The target was a carboxypeptidase-like regulatory domain-containing protein from Pontibacter.

Target sequence: MILIFCSSTNSFGQNKIISGRIIDEHLNPLADAVIQTLDSTYAARADKDGYYVLKVPEETKRIKAWAVGMETETFNLSNNCEFNLILFDNIIAEFETKAEHQERYKNRKRELPRLCKEAINKGIIDKNKPCS

Starting nanobody, numbered sequentially along its chain: QVQLQESGGGLVQAGGSLRLSCAASGITISDTVLAWYRQTPGKQRERIAIIRDDGSTNYVDSVKGRFTISRDDAKNTMYLQMNSLIPEDTAVYYCNLYLVGPRGITSFWGRGTQVTVSS

The predicted pose of the binder on its target:
Amino acid sequence: MILIFCSSTNSFGQNKIISGRIIDEHLNPLADAVIQTLDSTYAARADKDGYYVLKVPEETKRIKAWAVGMETETFNLSNNCEFNLILFDNIIAEFETKAEHQERYKNRKRELPRLCKEAINKGIIDKNKPCS
Amino acid sequence: QVQLQESGGGLVQAGGSLRLSCAASGITISDTVLAWYRQTPGKQRERIAIIRDDGSTNYVDSVKGRFTISRDDAKNTMYLQMNSLIPEDTAVYYCNLYLVGPRGITSFWGRGTQVTVSS
């Protein structure tokens, strides 16, 4: 007879907590934004101030974030445990194709380094910080 | 009924120190993630310090080196030691507890305590 064990506890022995803030391109907090692993096994919602806390496997390298009305985006977590991010509005232009939408979104993302620097300078987010 | 109660706020001169306490009841803080937020009127509320269940911490740059978050699981209490206070630290300070479970995170909040730093 084979017992059904809670043997999967081994898979949770190497987890880490990441935390940070999720804001939009106007530097406003994104309440209820979701940050998750790519397979959606680990997920958390940002609070009304845009802050989240998420438990993920220690080897996690990429994170997906999304919110209602925003473009869904995947980010490289690298070795950060403080991880702050910006989502762009999902703006649909009349009569554009899916490919045209993605090209326009790609062009808008070229502003991301400037937006991150502005948000840091205004004290809205901090620089991402490594796990200690 | 989970409750978080802040204490230790008050009026202090610039350069001074305060220690805030956050006592939890109805929940054990072991294996939780704890944080301090503050809000100045007219500004967004910000999370200024976080301490994880393994004891690791993160601080926003504006308080790093001056503020220390700590936890005493035996007393079911979190602390914020605030040194070298400046008038810009004037705010309502809130404690926050994240209960990290397999199905997600539940958050509990204190009612806040006022800290006022005079010049």

All structures and outcomes described here were computed, and none was measured.

## Variant 1

D53W, N58Y and Y59I altered the binder's CDR2. D53 had grazed target I17, N58 lay near target E82 and K129, and Y59's backbone hydrogen-bonded to K129. The variant's predicted hold was far looser than the starting design's. No reliable pose emerged, so any crowding by the new aromatic rings remained conjecture.

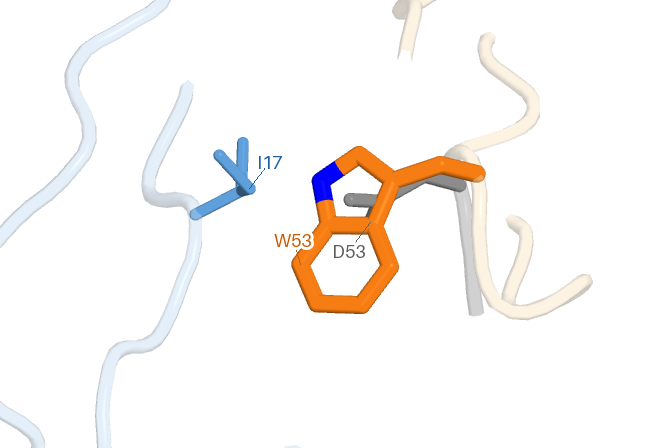
D53W beside target I17, overlaid on the earlier pose, with the old side chain gray, the new one orange and target residues blue. Only one of the repeated predictions is pictured each time, with dashes for its possible hydrogen bonds; the description keeps to bonds found in a majority of the models.

## Variant 2

V33A, I50F, D53V and Y59R came together. In CDR1, V33 had rested against target I17 and V53, while CDR2's I50 brushed target S19 and V53. With these substitutions in place, predicted binding was far weaker. The complex could not be modelled reliably; trimming V33 may have cost hydrophobic contact.

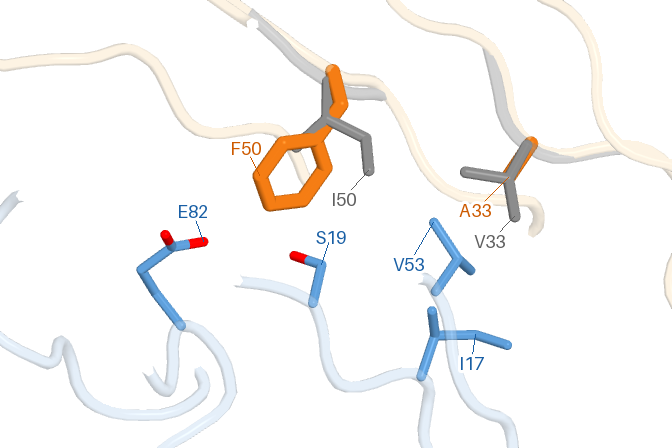
V33A and I50F overlaid on the earlier pose, with target I17, S19, V53 and E82.

## Variant 3

V33G, I50A, Y59N and I105S shrank four side chains, including CDR3's I105, which had lightly touched target A44 and V53. The target was predicted to find this a far looser partner, with no dependable pose. Stripping three nonpolar side chains from around target V53 was a plausible cause.

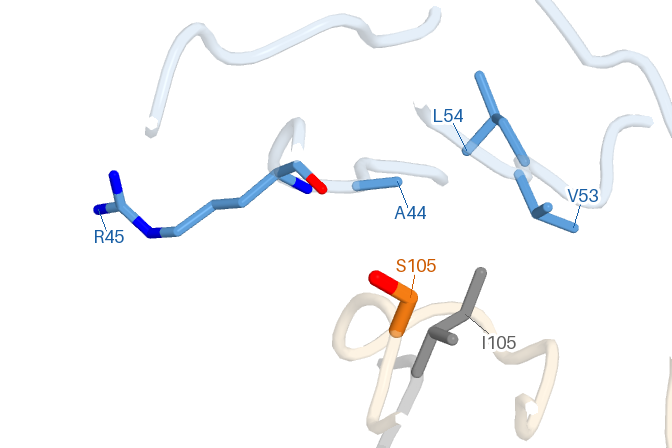
I105S overlaid on the earlier pose, with target A44, R45, V53 and L54.

## Variant 4

Y98R replaced a CDR3 tyrosine that lay against target V53. It left the binder about as sticky as before in the prediction, and was not kept. R98 preserved that contact, probably through its aliphatic stem, and formed a salt bridge with target D47. The cost of desolvating the charges may have offset their attraction.

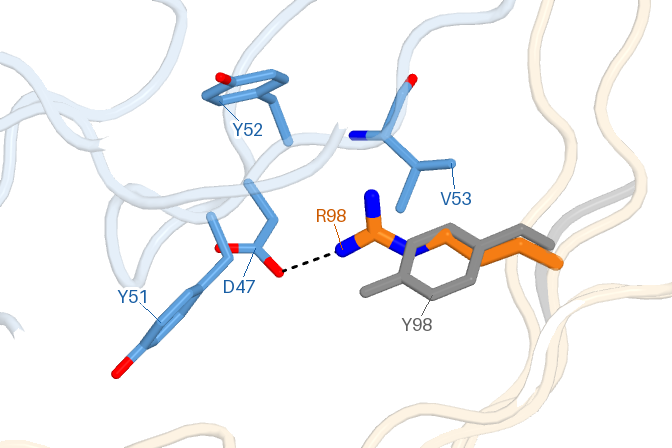
Y98R with target D47, Y51, Y52 and V53.

## Variant 5

I50V, S56K and I105Q changed three lightly engaged residues, with CDR2's S56 just reaching target S132. Predicted binding was essentially unaffected, and the starting design remained the best design so far. The pose shifted, however. V50 had no steady contact, K56 paired with target D32, and Q105 met target V68 while hydrogen-bonding to the backbone of A67 and G69.

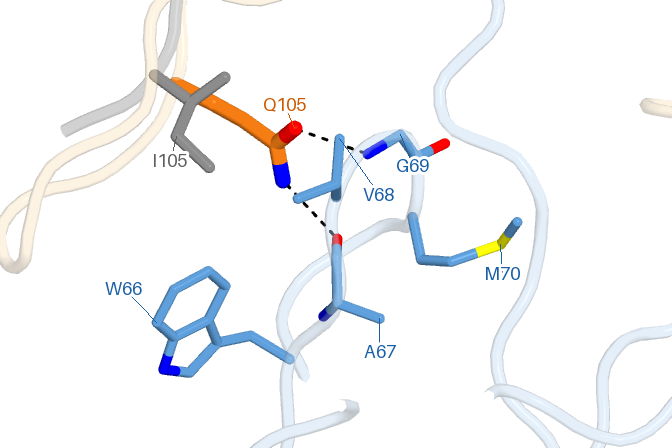
I105Q with target W66 through M70, the old binder overlaid on the new pose.

## Variant 6

R103I replaced a CDR3 arginine that had no steady target contact. The predicted hold was firmer, making this the best design so far. I103 settled against target Y42, where its branched hydrocarbon probably buried part of the aromatic ring.

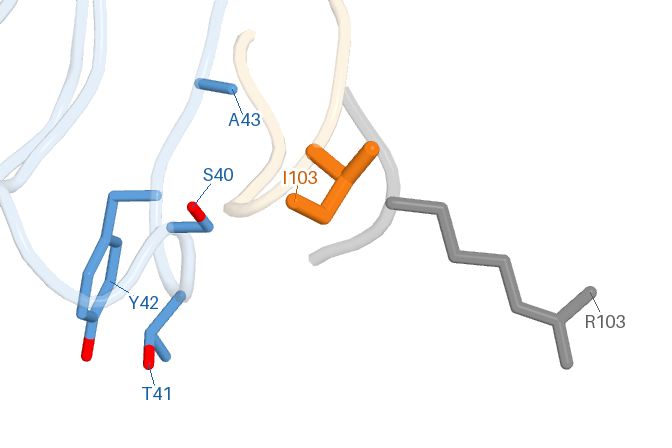
R103I with target S40, T41, Y42 and A43.

## Variant 7

S30K, I103R and I105T changed an unengaged CDR1 serine, the isoleucine against target Y42, and the isoleucine skimming target A44, R45 and V53. Predicted binding was stronger than for the best design so far, and all three were carried forward. K30 made no steady contact, R103 only grazed target T41 and A43, and T105 hydrogen-bonded to the backbone of target V53. Since arginine had earlier fared worse than isoleucine, the gain probably came from the other substitutions, perhaps through that bond.

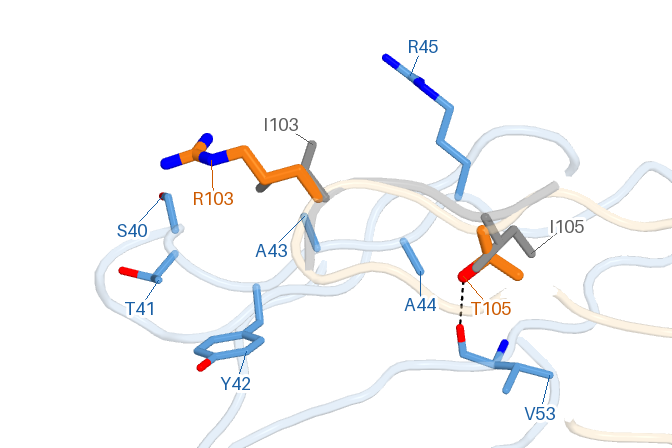
I103R and I105T with target S40 through R45 and V53.

## Variant 8

R103S shortened the arginine lying near target T41 and A43. The target was predicted to find this a much looser partner, so R103 stayed. Serine made the same faint contacts, which left the large loss unexplained.

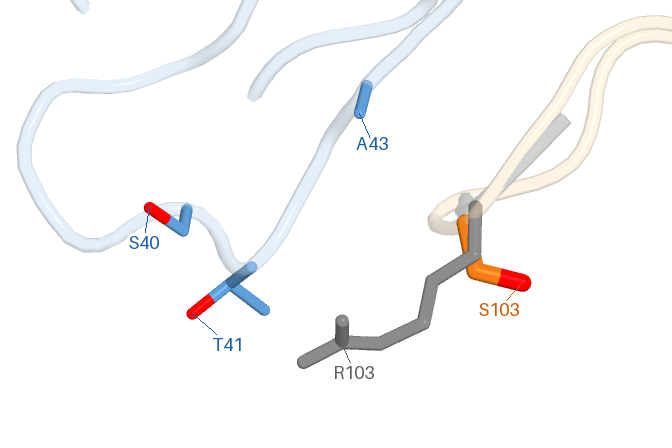
R103S with target S40, T41 and A43.

## Variant 9

D31G, P102K, R103I and T105S came next. CDR1's D31 had no steady contact, while CDR3's P102 leaned on target Y42 and shared a backbone hydrogen bond with A43. R103 and T105 sat as in variant 7. The set rendered the binder stickier in the prediction and became the best design so far. G31 stayed unengaged, K102 kept both of proline's interactions, and S105 lost the bond to target V53. I103 lay against target T41 and Y42, a likely contributor given variant 6.

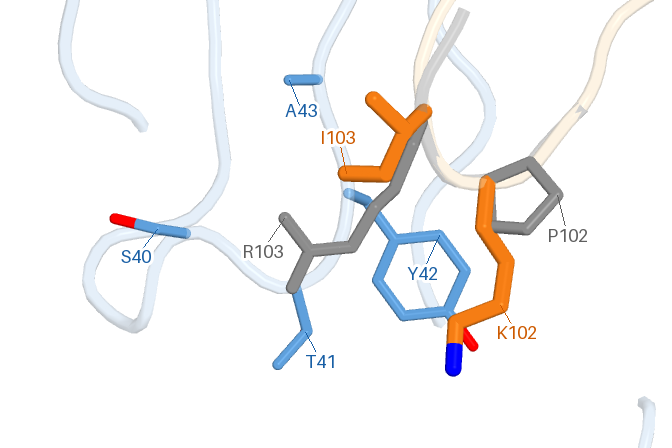
P102K and R103I with target S40, T41, Y42 and A43.

## Variant 10

R52H, N58V and Y98N changed three engaged residues. CDR2's R52 had lain against target I17, hydrogen-bonded to S19 and the backbone of I17 and C81, and formed a salt bridge with E82. N58 contacted target E82, and Y98 target V53. Predicted binding was worse, and the set was dropped. H52 retained only the packing against I17, V58 still met E82, and N98 scarcely reached V53. Both shortened side chains, at 52 and 98, could have contributed.

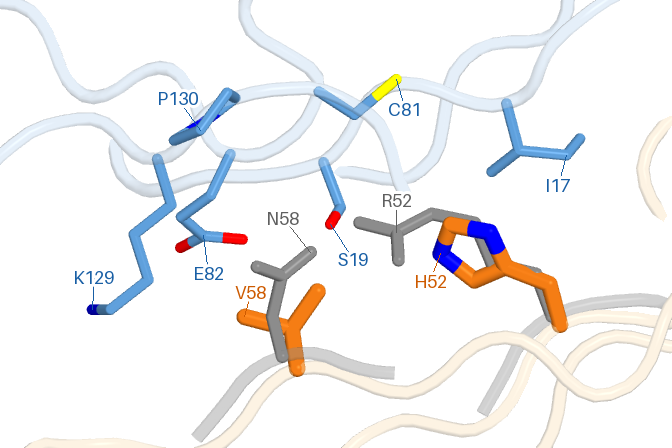
R52H and N58V with target I17, S19, C81, E82, K129 and P130.

## Variant 11

S56G, T57I and G101Y affected the margins, where S56 and T57 brushed target S132 and CDR3's G101 brushed target K55. The predicted hold was neither firmer nor looser, and none was kept. G56 and I57 had no steady contact, Y101 still only grazed K55, and binder R52 gained packing against target C81. These margins apparently contributed little.

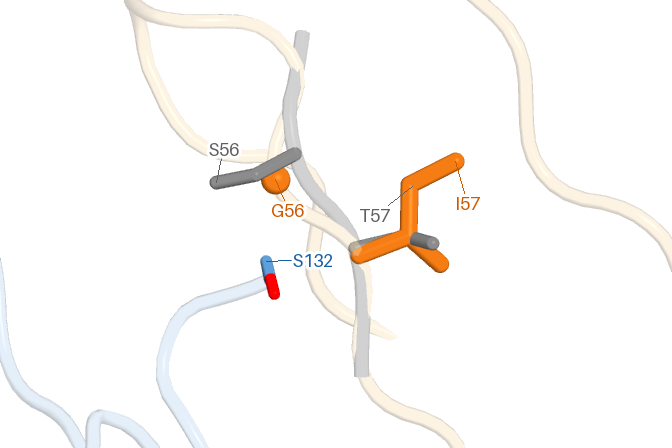
S56G and T57I with target S132.

## Variant 12

N58G, Y59T, Y98M and G104K changed residues that had respectively contacted target E82, K129, V53 and A43, the last through a backbone-to-backbone hydrogen bond. Predicted binding was stronger than for the best design so far, and all four were retained. T59 kept the backbone bond to K129, and M98's flexible, nonpolar chain lay against V53. Yet G58 hardly reached E82, K104 had no steady contact, binder R52 lost its bond to target C81, and binder V100 lost contact with target I17. The contacts did not explain the gain.

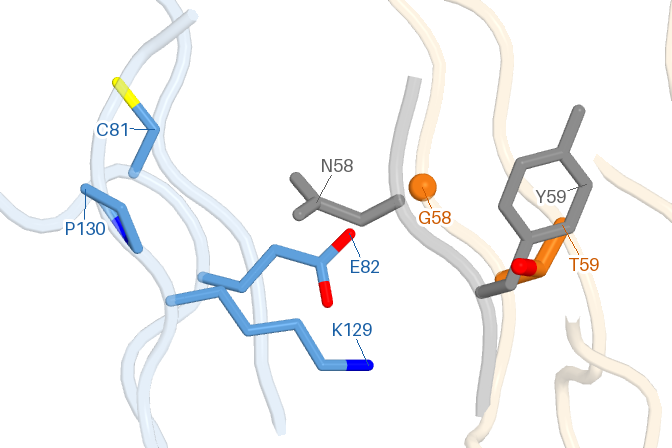
N58G and Y59T with target C81, E82, K129 and P130.

## Variant 13

I103K put a charged side chain where isoleucine had rested on target Y42. The target was predicted to find this a far looser partner, and I103 stayed. No reliable pose was found. Lost hydrophobic packing may have mattered, but arginine had been tolerated here in earlier designs, so charge alone was an incomplete explanation.

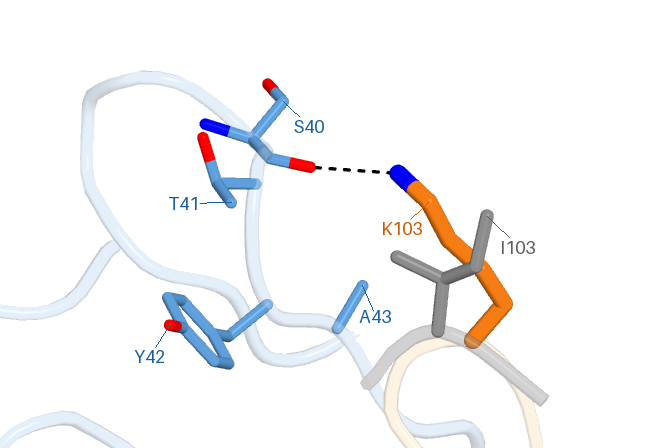
I103K with target S40, T41, Y42 and A43.

## Variant 14

V33L, R52S, S56Q and T59S altered the valine against target I17 and V53, the arginine linking I17, S19 and E82, a serine near S132, and the threonine bonded to K129. They rendered the binder much less sticky in the prediction and were discarded. Without a trustworthy pose, the loss of arginine's network and a poor leucine fit both remained possible causes.

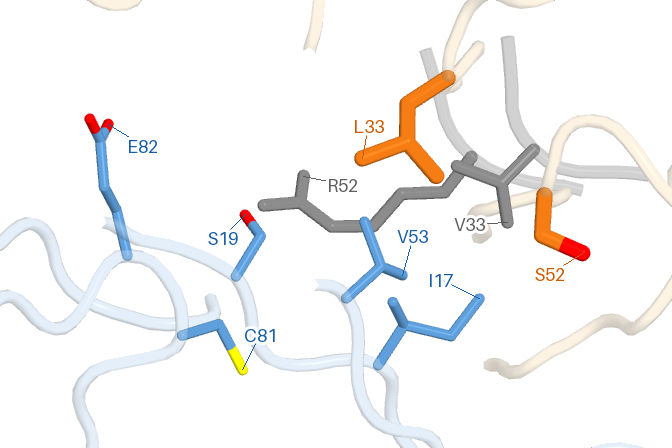
R52S and V33L with target I17, S19, V53, C81 and E82.

## Variant 15

V33D, T57E and G101D introduced acids where the binder had pressed on target I17 and V53, skimmed E82 and brushed K55. Predicted binding was far worse, with no reliable pose, and the set was dropped. A carboxylate against two nonpolar residues was probably costly, and E57 may have repelled target E82.

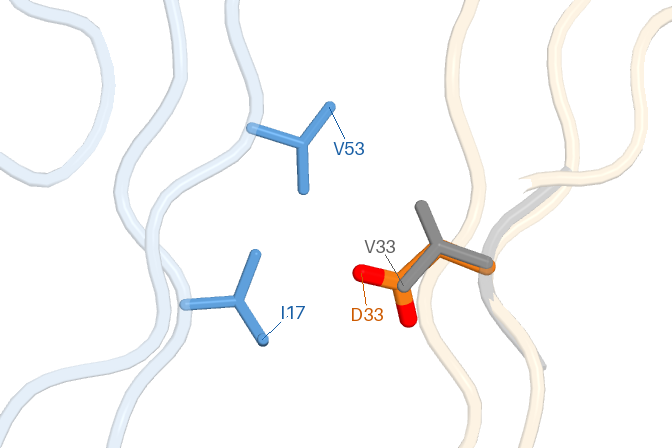
V33D overlaid on the earlier pose, with target I17 and V53.

## What the predictions favored

Variant 12 was the best overall, with a confidently modelled interface and far better predicted binding than the start. It carried S30K, D31G, N58G, Y59T, Y98M, P102K, R103I, G104K and I105S.

Final sequence: QVQLQESGGGLVQAGGSLRLSCAASGITIKGTVLAWYRQTPGKQRERIAIIRDDGSTGTVDSVKGRFTISRDDAKNTMYLQMNSLIPEDTAVYYCNLMLVGKIKSTSFWGRGTQVTVSS

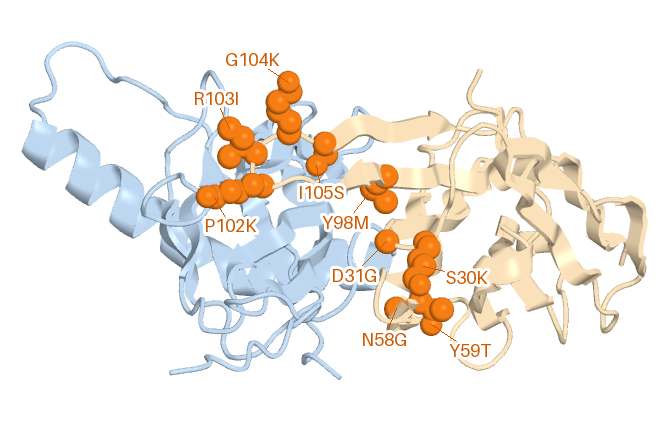
The final complex, with the target pale blue, the binder pale orange and side chains that differ from the start as orange spheres.

The predictions favored nonpolar contact at two sites. Binder V33 covered target I17 and V53, joined at V53 by M98 and V100; long side chains seemed to suit position 98. At target Y42, they favored isoleucine at binder position 103, beside K102 and its backbone bond to A43.

Polar contacts surrounded these sites. Binder R52 reached target I17, S19 and E82, and the backbone of binder T59 bonded to K129. The binder's framework, never varied, supplied hydrogen bonds from Y37 to target D47, Q44 to target R21, and R47 to the backbone of target G20 and Y52. Binder R45 and D61 formed salt bridges with target D49 and K129, respectively.

The predictions argued most directly against serine or lysine at binder position 103. They also favored keeping V33 and R52, since every variant replacing either fared worse, although always alongside other substitutions.